A helical surface that mixes hydrophobic side chains with charged and amide groups poses a chemical problem: a binder has to cover the greasy parts without leaving buried polar groups unpaired. Here that surface belonged to the master regulator for biofilm formation, and the binder was a 66-residue minibinder. All structures and binding effects were predicted by computer, not measured.

Target sequence: MAEYTRKEVLDEAKKLATMLANTEEIDRFKQVEAKLNENQKVQKLIQKIKTLQKQAVNFQAYEKREALKRIESEIDRLQEEIDSIPVVQEFKETQIVVNDVLQLVSKTISREVTNNVIESTGGDLLAGETGSKTNDKSGCSH

Starting binder: RSIEEAIEVLERMAEETKDPEERYYLRRLARRLREHGEMPEPIFPDGASADLRFALFLALSAPASQ

Computed backbone of the complex, before any changes:
């Protein structure tokens, strides 16, 4: 007999996501993203790349291998120019930090769920005795 | 998780998608990861799906170490 519904569990996950969105790490990511969006040099290079990528999509679809190689080389050069800009490097650093936080949260949840299953079953994988089994991906409010 | 696993995921998603623009972006990311061991800053197509954004998030989290 389940103590918690799937909706209740997912509602708690939404509360957790709100907490995460207000951590120092994710605030930093938002700040650097805003700086990136205001950088005119970065934005001009992004638009050049987007234009070339639309051409590359067609070259790939029609198997124009030599034209694709040439345009990919130009995109790679522009990407390297973007990557050299300090605010882009800062943004990449914030992405890494945010990912590390999310991985830590995921690992912690997995470990604590596993520990509760082991304690509830005495280490037996006959999981019918784990209490809060719900598998509905929706309905997560309390 | 390894770089090779990330490349395999990106290439599989590229084969499965029906959107030629997504297919191109995924293949480009896989190529760049294979050649450099790290992702370039992703430049999403206008209207990029949540699935594409999530796949790139995972690929950006791939460790450079082997």
């Amino acid at each position: 007999m389940a103590e918690y519904t799937r909706k209740e569990v997912l509602d708690e996950a939404k509360k957790l996501a709100t907490m995460l969105a207000n951590t120092e790490e994710i605030d930093r990511f938002k700040q650097v993203e805003a700086k990136l969006n205001e950088n005119q040099k970065v934005q001009k290079l992004i638009q050049k790349i987007k234009t070339l990528q639309k051409q590359a999509v067609n070259f790939q679809a029609y198997e124009k291998r030599e034209a694709l190689k040439r345009i990919e080389s130009e995109i790679d050069r522009l990407q390297e120019e973007i990557d050299s800009i300090p605010v882009v490097q800062e943004f990449k650093e914030t992405q890494i930090v945010v990912n590390d936080v999310l991985q830590l949260v995921s690992k912690t949840i997995s470990r604590e769920v596993t520990n509760n299953v082991i304690e509830s079953t005495g280490g037996d994988l006959l999981a019918g005795e784990t209490g809060s089994k719900t598998n509905d991906k929706s309905g997560c409010s309390h | 998780r390894s770089i090779e696993e990330a490349i395999e995921v990106l290439e599989r998603m590229a084969e499965e998608t029906k959107d030629p623009e997504e297919r191109y972006y995924l293949r480009r990311l896989a190529r760049r990861l294979r050649e450099h061991g790290e992702m370039p800053e992703p430049i999403f197509p206008d209207g990029a799906s949540a699935d594409l954004r999530f796949a790139l998030f995972l690929a950006l989290s791939a460790p450079a170490s082997q």

In the starting model, the binder's helix 2 laid Y24 against the target and pointed R28, R31 and R32 at target D76. The following loop made contact through P40, E41, I43 and D46, and helix 3 met target N99. This design served as the current lead until a mutant bettered it.

The first mutant combined R28N, P40H and I43W, and what they did was reduce predicted binding. R28 had paired with target D76, P40 had rested on target Q79, and I43 on target I46, I49 and K50. The mutant could not be placed reliably on the target, and no one change could be blamed.

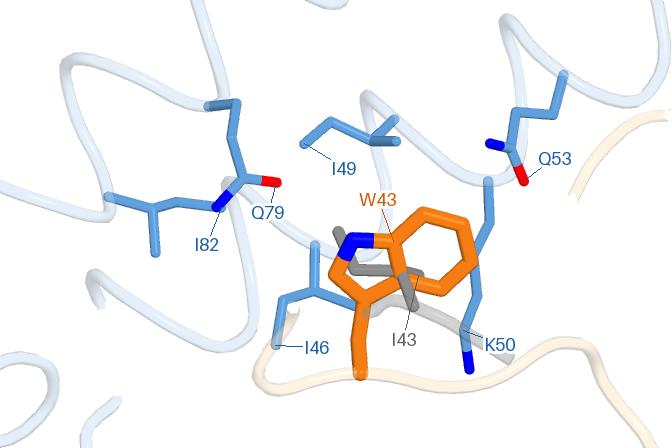
I43W near target I46, I49 and K50, with the old side chain gray, the new one orange and target residues blue. In every panel, a dashed line is a polar contact in that particular model; the text follows the consensus of the predictions, so the two can differ.

Carrying I43D, the binder was predicted to be about as good as the current lead. The aspartate left target I46, I49 and K50 for Q79, and the pose shifted. Binder R28, P40 and E41 lost packing contacts, but F44 reached target L36 and I46, and E41 paired with target K92. These gains may have offset the lost isoleucine.

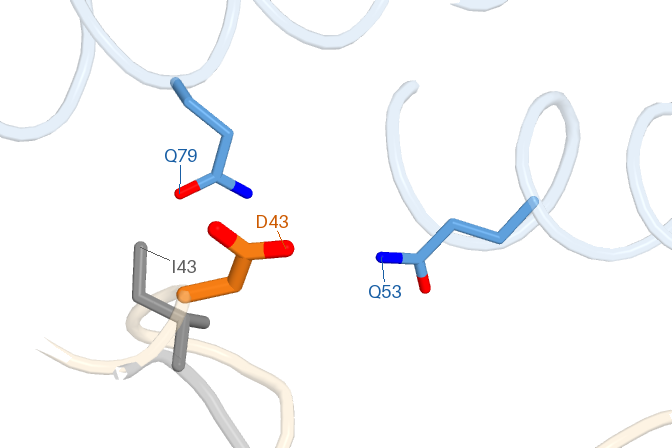
I43D with target Q53 and Q79, the old binder laid onto the new pose.

Against the target, the mutant with R1F, D46W and L60N performed worse in the model than the current lead. Binder R1 had no lasting contact and L60 only grazed target Q95, whereas loop residue D46 had a salt bridge to target K50. Losing that pair was a plausible cause, but the changes were not separated and the new pose was uncertain.

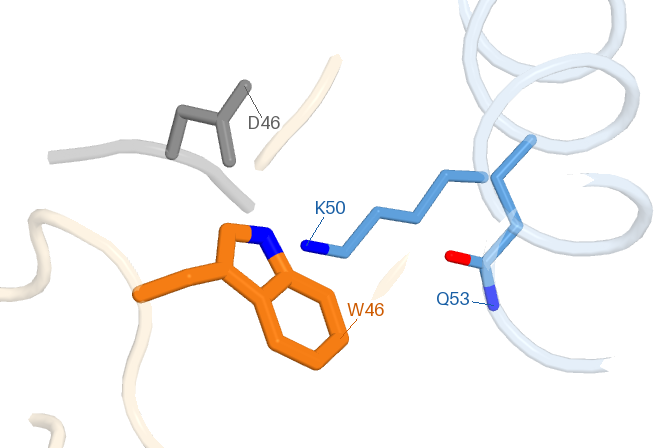
D46W with target K50 and Q53, the mutant laid onto the earlier pose.

Introduced into the current lead, I43R produced a large loss in predicted binding. No dependable pose replaced the isoleucine's packing on target I46, I49 and K50. Since aspartate had been tolerated, charge alone was an inadequate explanation; a long, positive side chain near target K50 may have been the difficulty.

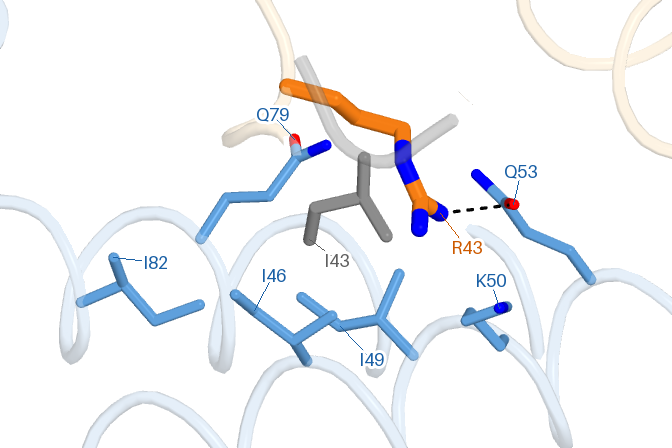
I43R with target I46, I49, K50 and I82.

Given R28K, computed binding dropped. The helix 2 arginine had lain against target I75 while pairing with D76, and the lysine mutant had no well-defined placement. Lysine kept the charge, which suggested that arginine's flat guanidinium group, with its several hydrogen-bond donors, mattered too.

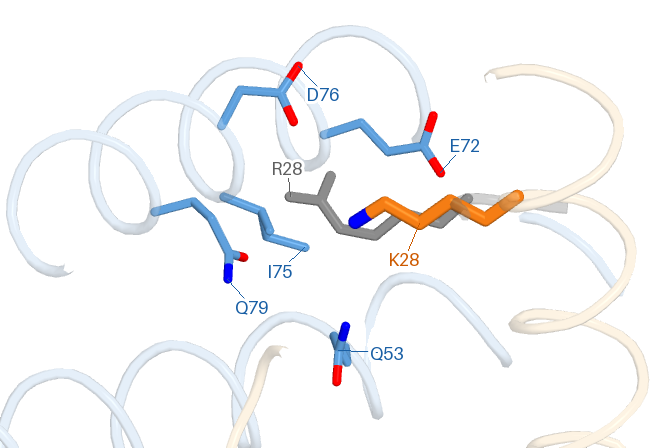
R28K with target E72, I75 and D76.

Together, R28D, F44R and S61Q seemed to hurt predicted binding badly. Aspartate put a negative charge where R28 had paired with target D76, so repulsion was likely. However, binder F44 had brushed target K50 and S61 had touched target N99, and without a trustworthy pose the loss could not be apportioned.

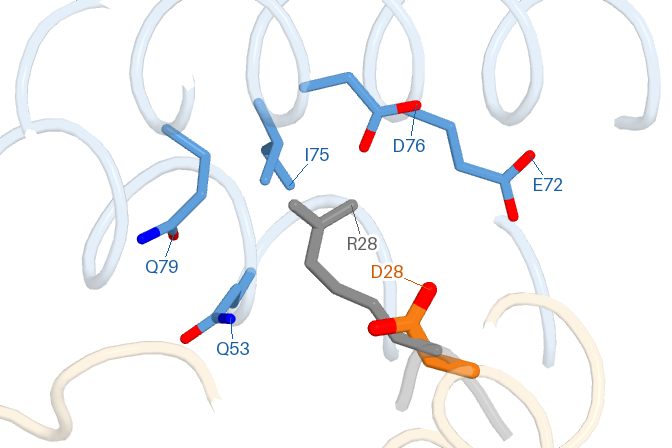
R28D with target E72, D76 and Q79.

What R28V did, basically, was reduce modelled binding. Valine could not replace the salt bridge to target D76 and was probably too short to reach target I75, although the pose was too uncertain to tell. Neither a small hydrophobic group nor lysine's charge had substituted for arginine.

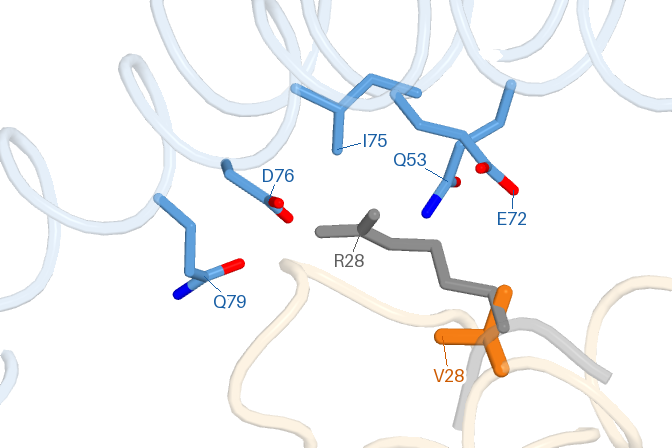
R28V with target I75, D76 and Q79.

With Y24K, the binder was expected to be far weaker than the current lead. The helix 2 tyrosine had spread over target Q53, A56, V57 and Q60 and hydrogen-bonded to E72. The mutant found no convincing pose, perhaps because a flexible, charged chain covered the target's alanine and valine poorly.

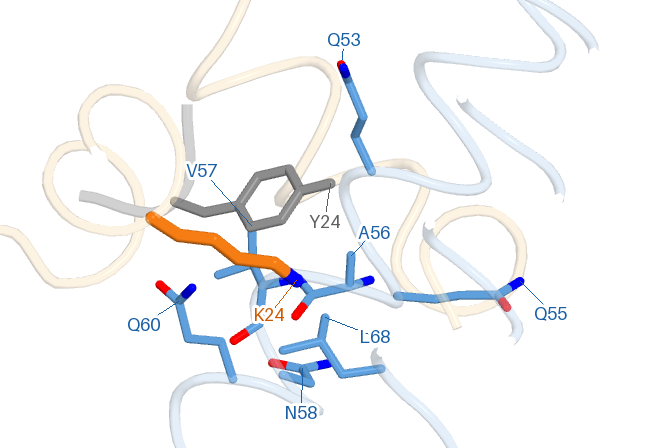
Y24K with target A56, V57 and Q60, the mutant laid onto the earlier pose.

The S61H mutant performed on par with the current lead in the prediction. The helix 3 serine had sat against target N99, while histidine held no consistent contact. That small contact therefore appeared dispensable, and the change was not kept.

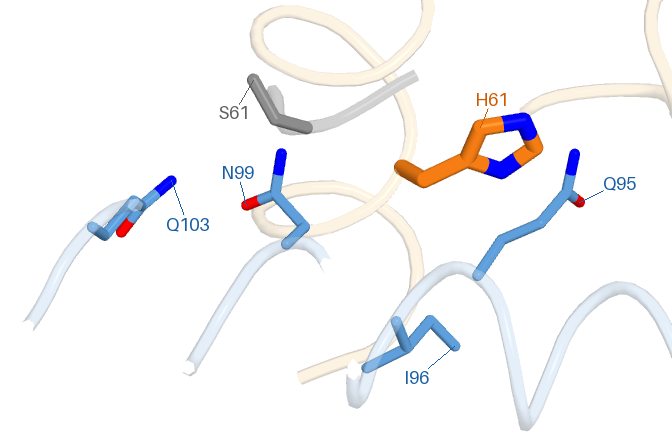
S61H with target Q95, N99 and Q103.

Placed in the current lead, Y24S caused a large loss of computed binding and left the pose unresolved. Serine retained a hydroxyl but lacked the ring that had covered target A56 and V57 and carried that hydroxyl out to E72. As with lysine, lost nonpolar coverage was a reasonable explanation.

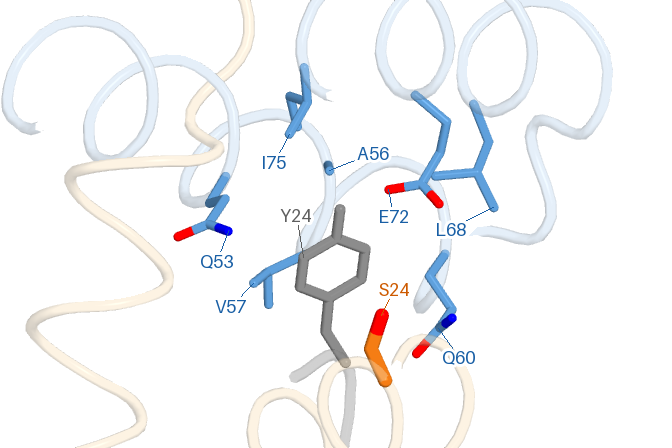
Y24S with target A56, V57 and E72, the mutant laid onto the earlier pose.

With L29V, predicted binding rose, and this mutant became the current lead. Neither leucine nor valine at this helix 2 position touched the target steadily, so the contacts did not explain the gain. An indirect effect on how the helix sat within the binder was possible.

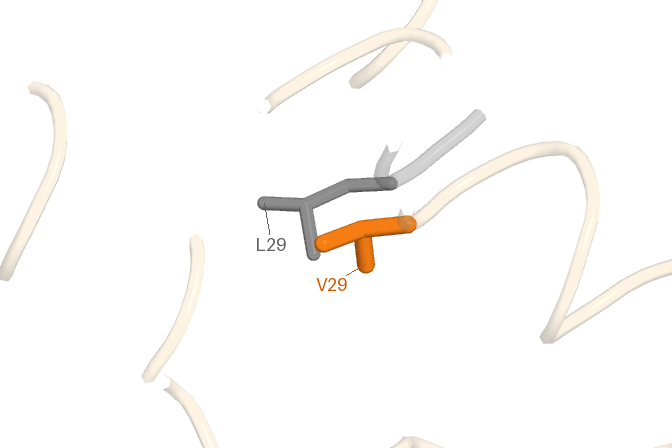
L29V, with no target residue close enough to be drawn.

E41F seemed to help binding in the model and was carried forward. In the current lead, this loop glutamate had lain on target V88 and F91, with backbone hydrogen bonds to Q79 and D83. Phenylalanine preserved all of these and also reached target L36, I46 and I82. A ring probably suited this hydrophobic pocket better than a carboxylate, which is costly to strip of water.

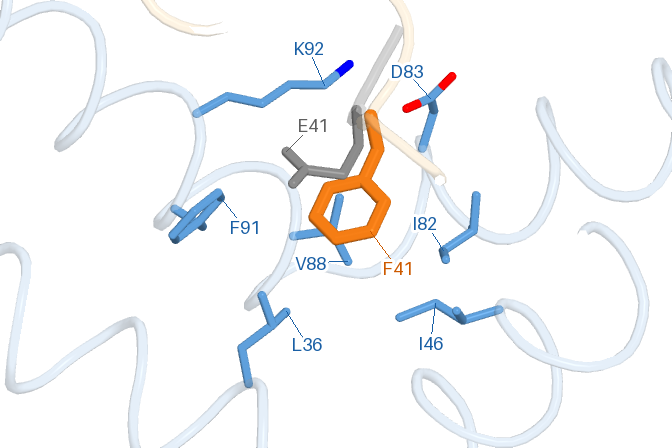
E41F with target L36, I46, I82, V88 and F91.

The effect of Y24L was to boost predicted binding, and it joined the current lead. Leucine gave up the hydrogen bond to target E72, stayed on A56 and V57, and added Q60. Binder P20 now met target V57, and R28 exchanged a hydrogen bond to target Q79 for a salt bridge to E72. Read alongside lysine and serine, this suggested that position 24 needed hydrophobic bulk more than a ring or hydroxyl.

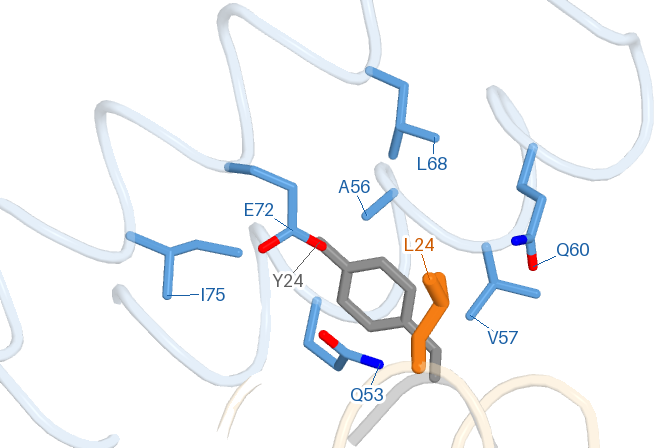
Y24L with target A56, V57, Q60 and E72.

Carrying I43V, F44Y and L60F, the binder was predicted to be stronger than the current lead, and all three were kept. V43 still lay on target I46, I49 and K50, losing I82 but gaining a backbone hydrogen bond to Q53. Y44 only skimmed target K50 and Q53. On helix 3, F60 reached target K92 and Q95 where leucine had no stable contact, and F57 gained a backbone hydrogen bond to target N99. The benefit could have come from the loop, the helix or both.

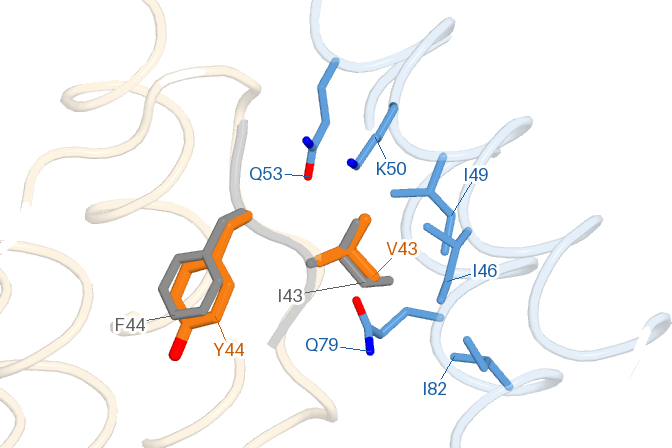
I43V and F44Y with target I46, I49, K50 and Q53.

In the calculation, the L58S mutant performed about as well as the current lead. The helix 3 leucine had scarcely met target N99. Serine made a backbone hydrogen bond to it, and binder Y25 settled against target Q53. These extra contacts brought no net advantage, so L58 stayed.

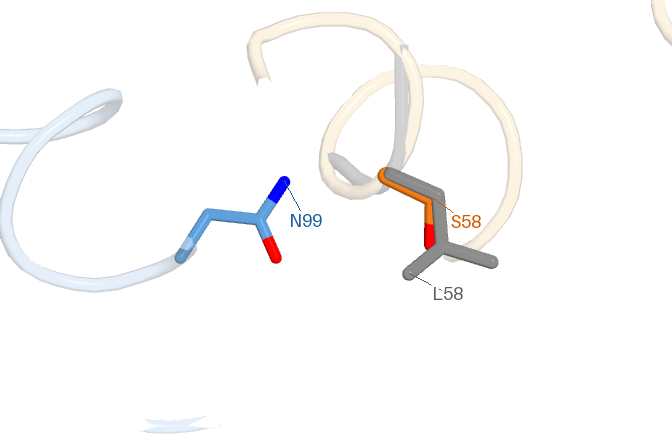
L58S with target N99.

Introducing V43Y produced a loss in predicted binding. Tyrosine still touched target I46, I49 and K50, but its backbone hydrogen bond to target Q53 was gone, and binder E21 engaged that glutamine instead. The larger side chain may have kept the loop from seating closely.

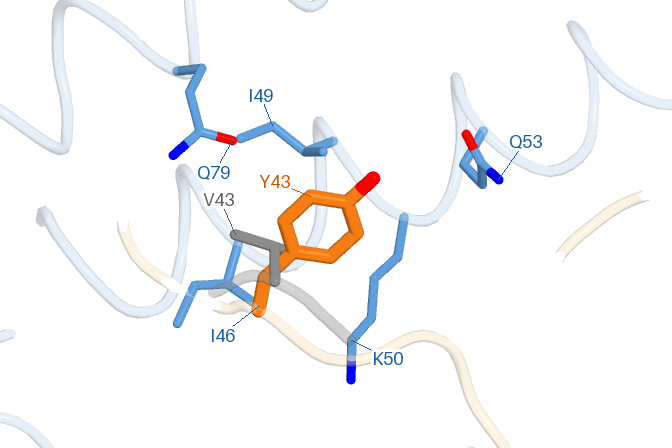
V43Y with target I46, I49, K50 and Q53.

Given F41V, modelled binding stayed level, and the current lead was unchanged. Valine lost target L36 and I46, kept I82, V88 and F91, and added K92, while binder L24 slipped off target Q60. The backbone hydrogen bonds to target Q79 and D83 survived. Filling the whole pocket was apparently not essential in this background.

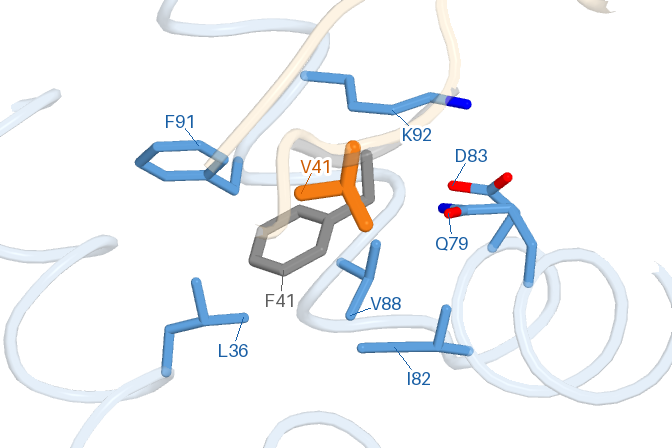
F41V with target I82, V88, F91 and K92.

F41I appeared to hurt computed binding severely. Isoleucine touched target L36, V88 and F91 but lost I46, I82 and the backbone hydrogen bonds to Q79 and D83. The backbone bonds from binder V43 to target Q53 and from F57 to target N99 also disappeared. Because valine was tolerated, branching near the backbone could not alone explain this; isoleucine's particular shape may have displaced the loop.

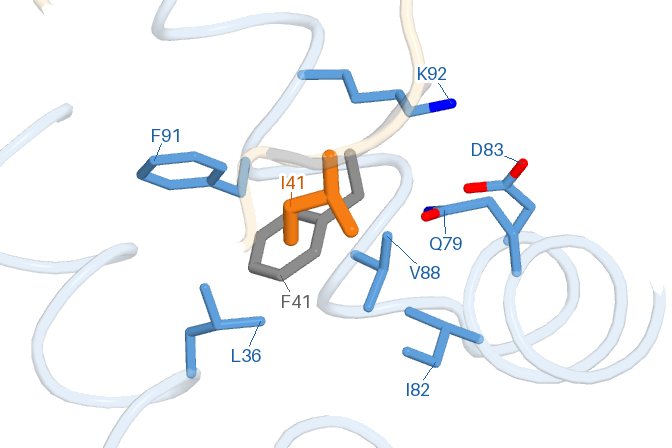
F41I with target L36, Q79, D83, V88 and F91.

What F41Y did was leave predicted binding about where it was, so F41 remained. Tyrosine reproduced the phenylalanine's pocket contacts and its backbone hydrogen bonds to target Q79 and D83, although binder L24 lost target Q60. The pocket seemed to accept the hydroxyl without rewarding it.

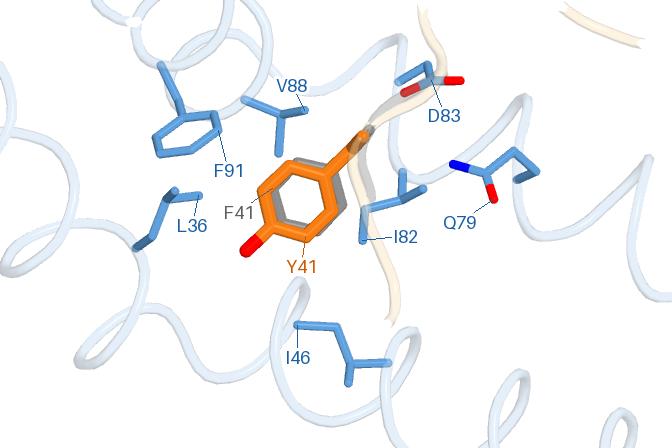
F41Y with target L36, I46, I82, V88 and F91.

The best design carried Y24L, L29V, E41F, I43V, F44Y and L60F. It was predicted to bind far better than the starting binder, with a confidently modelled interface.

Final binder: RSIEEAIEVLERMAEETKDPEERLYLRRVARRLREHGEMPFPVYPDGASADLRFALFLAFSAPASQ

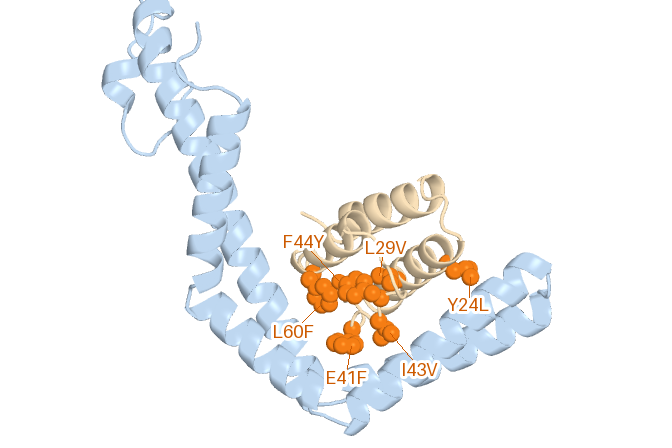
The whole final complex, with the target pale blue, the binder pale orange and side chains that differ from the start as orange spheres.

On binder helix 2, the predictions favored a sizeable hydrophobic residue at position 24, with leucine the best tried, over target A56 and V57. They favored arginine at 28 beside target E72 and I75, while R31 and R32, which were never varied, paired with target D76. Valine was preferred at 29 for no evident interface reason. In the loop, they favored phenylalanine, tyrosine or valine at 41, against target I82, V88 and F91, and a compact residue such as valine at 43, with the backbone hydrogen bonds to target Q79, D83 and Q53 intact. Binder D46 paired with target K50 and K54, and F57 and F60 covered the region around target Q95, though their separate contributions were untested. The choices to avoid were lysine or serine at 24, replacing R28, arginine or a large aromatic at 43, and isoleucine at 41, which was hydrophobic enough but cost the loop those backbone hydrogen bonds.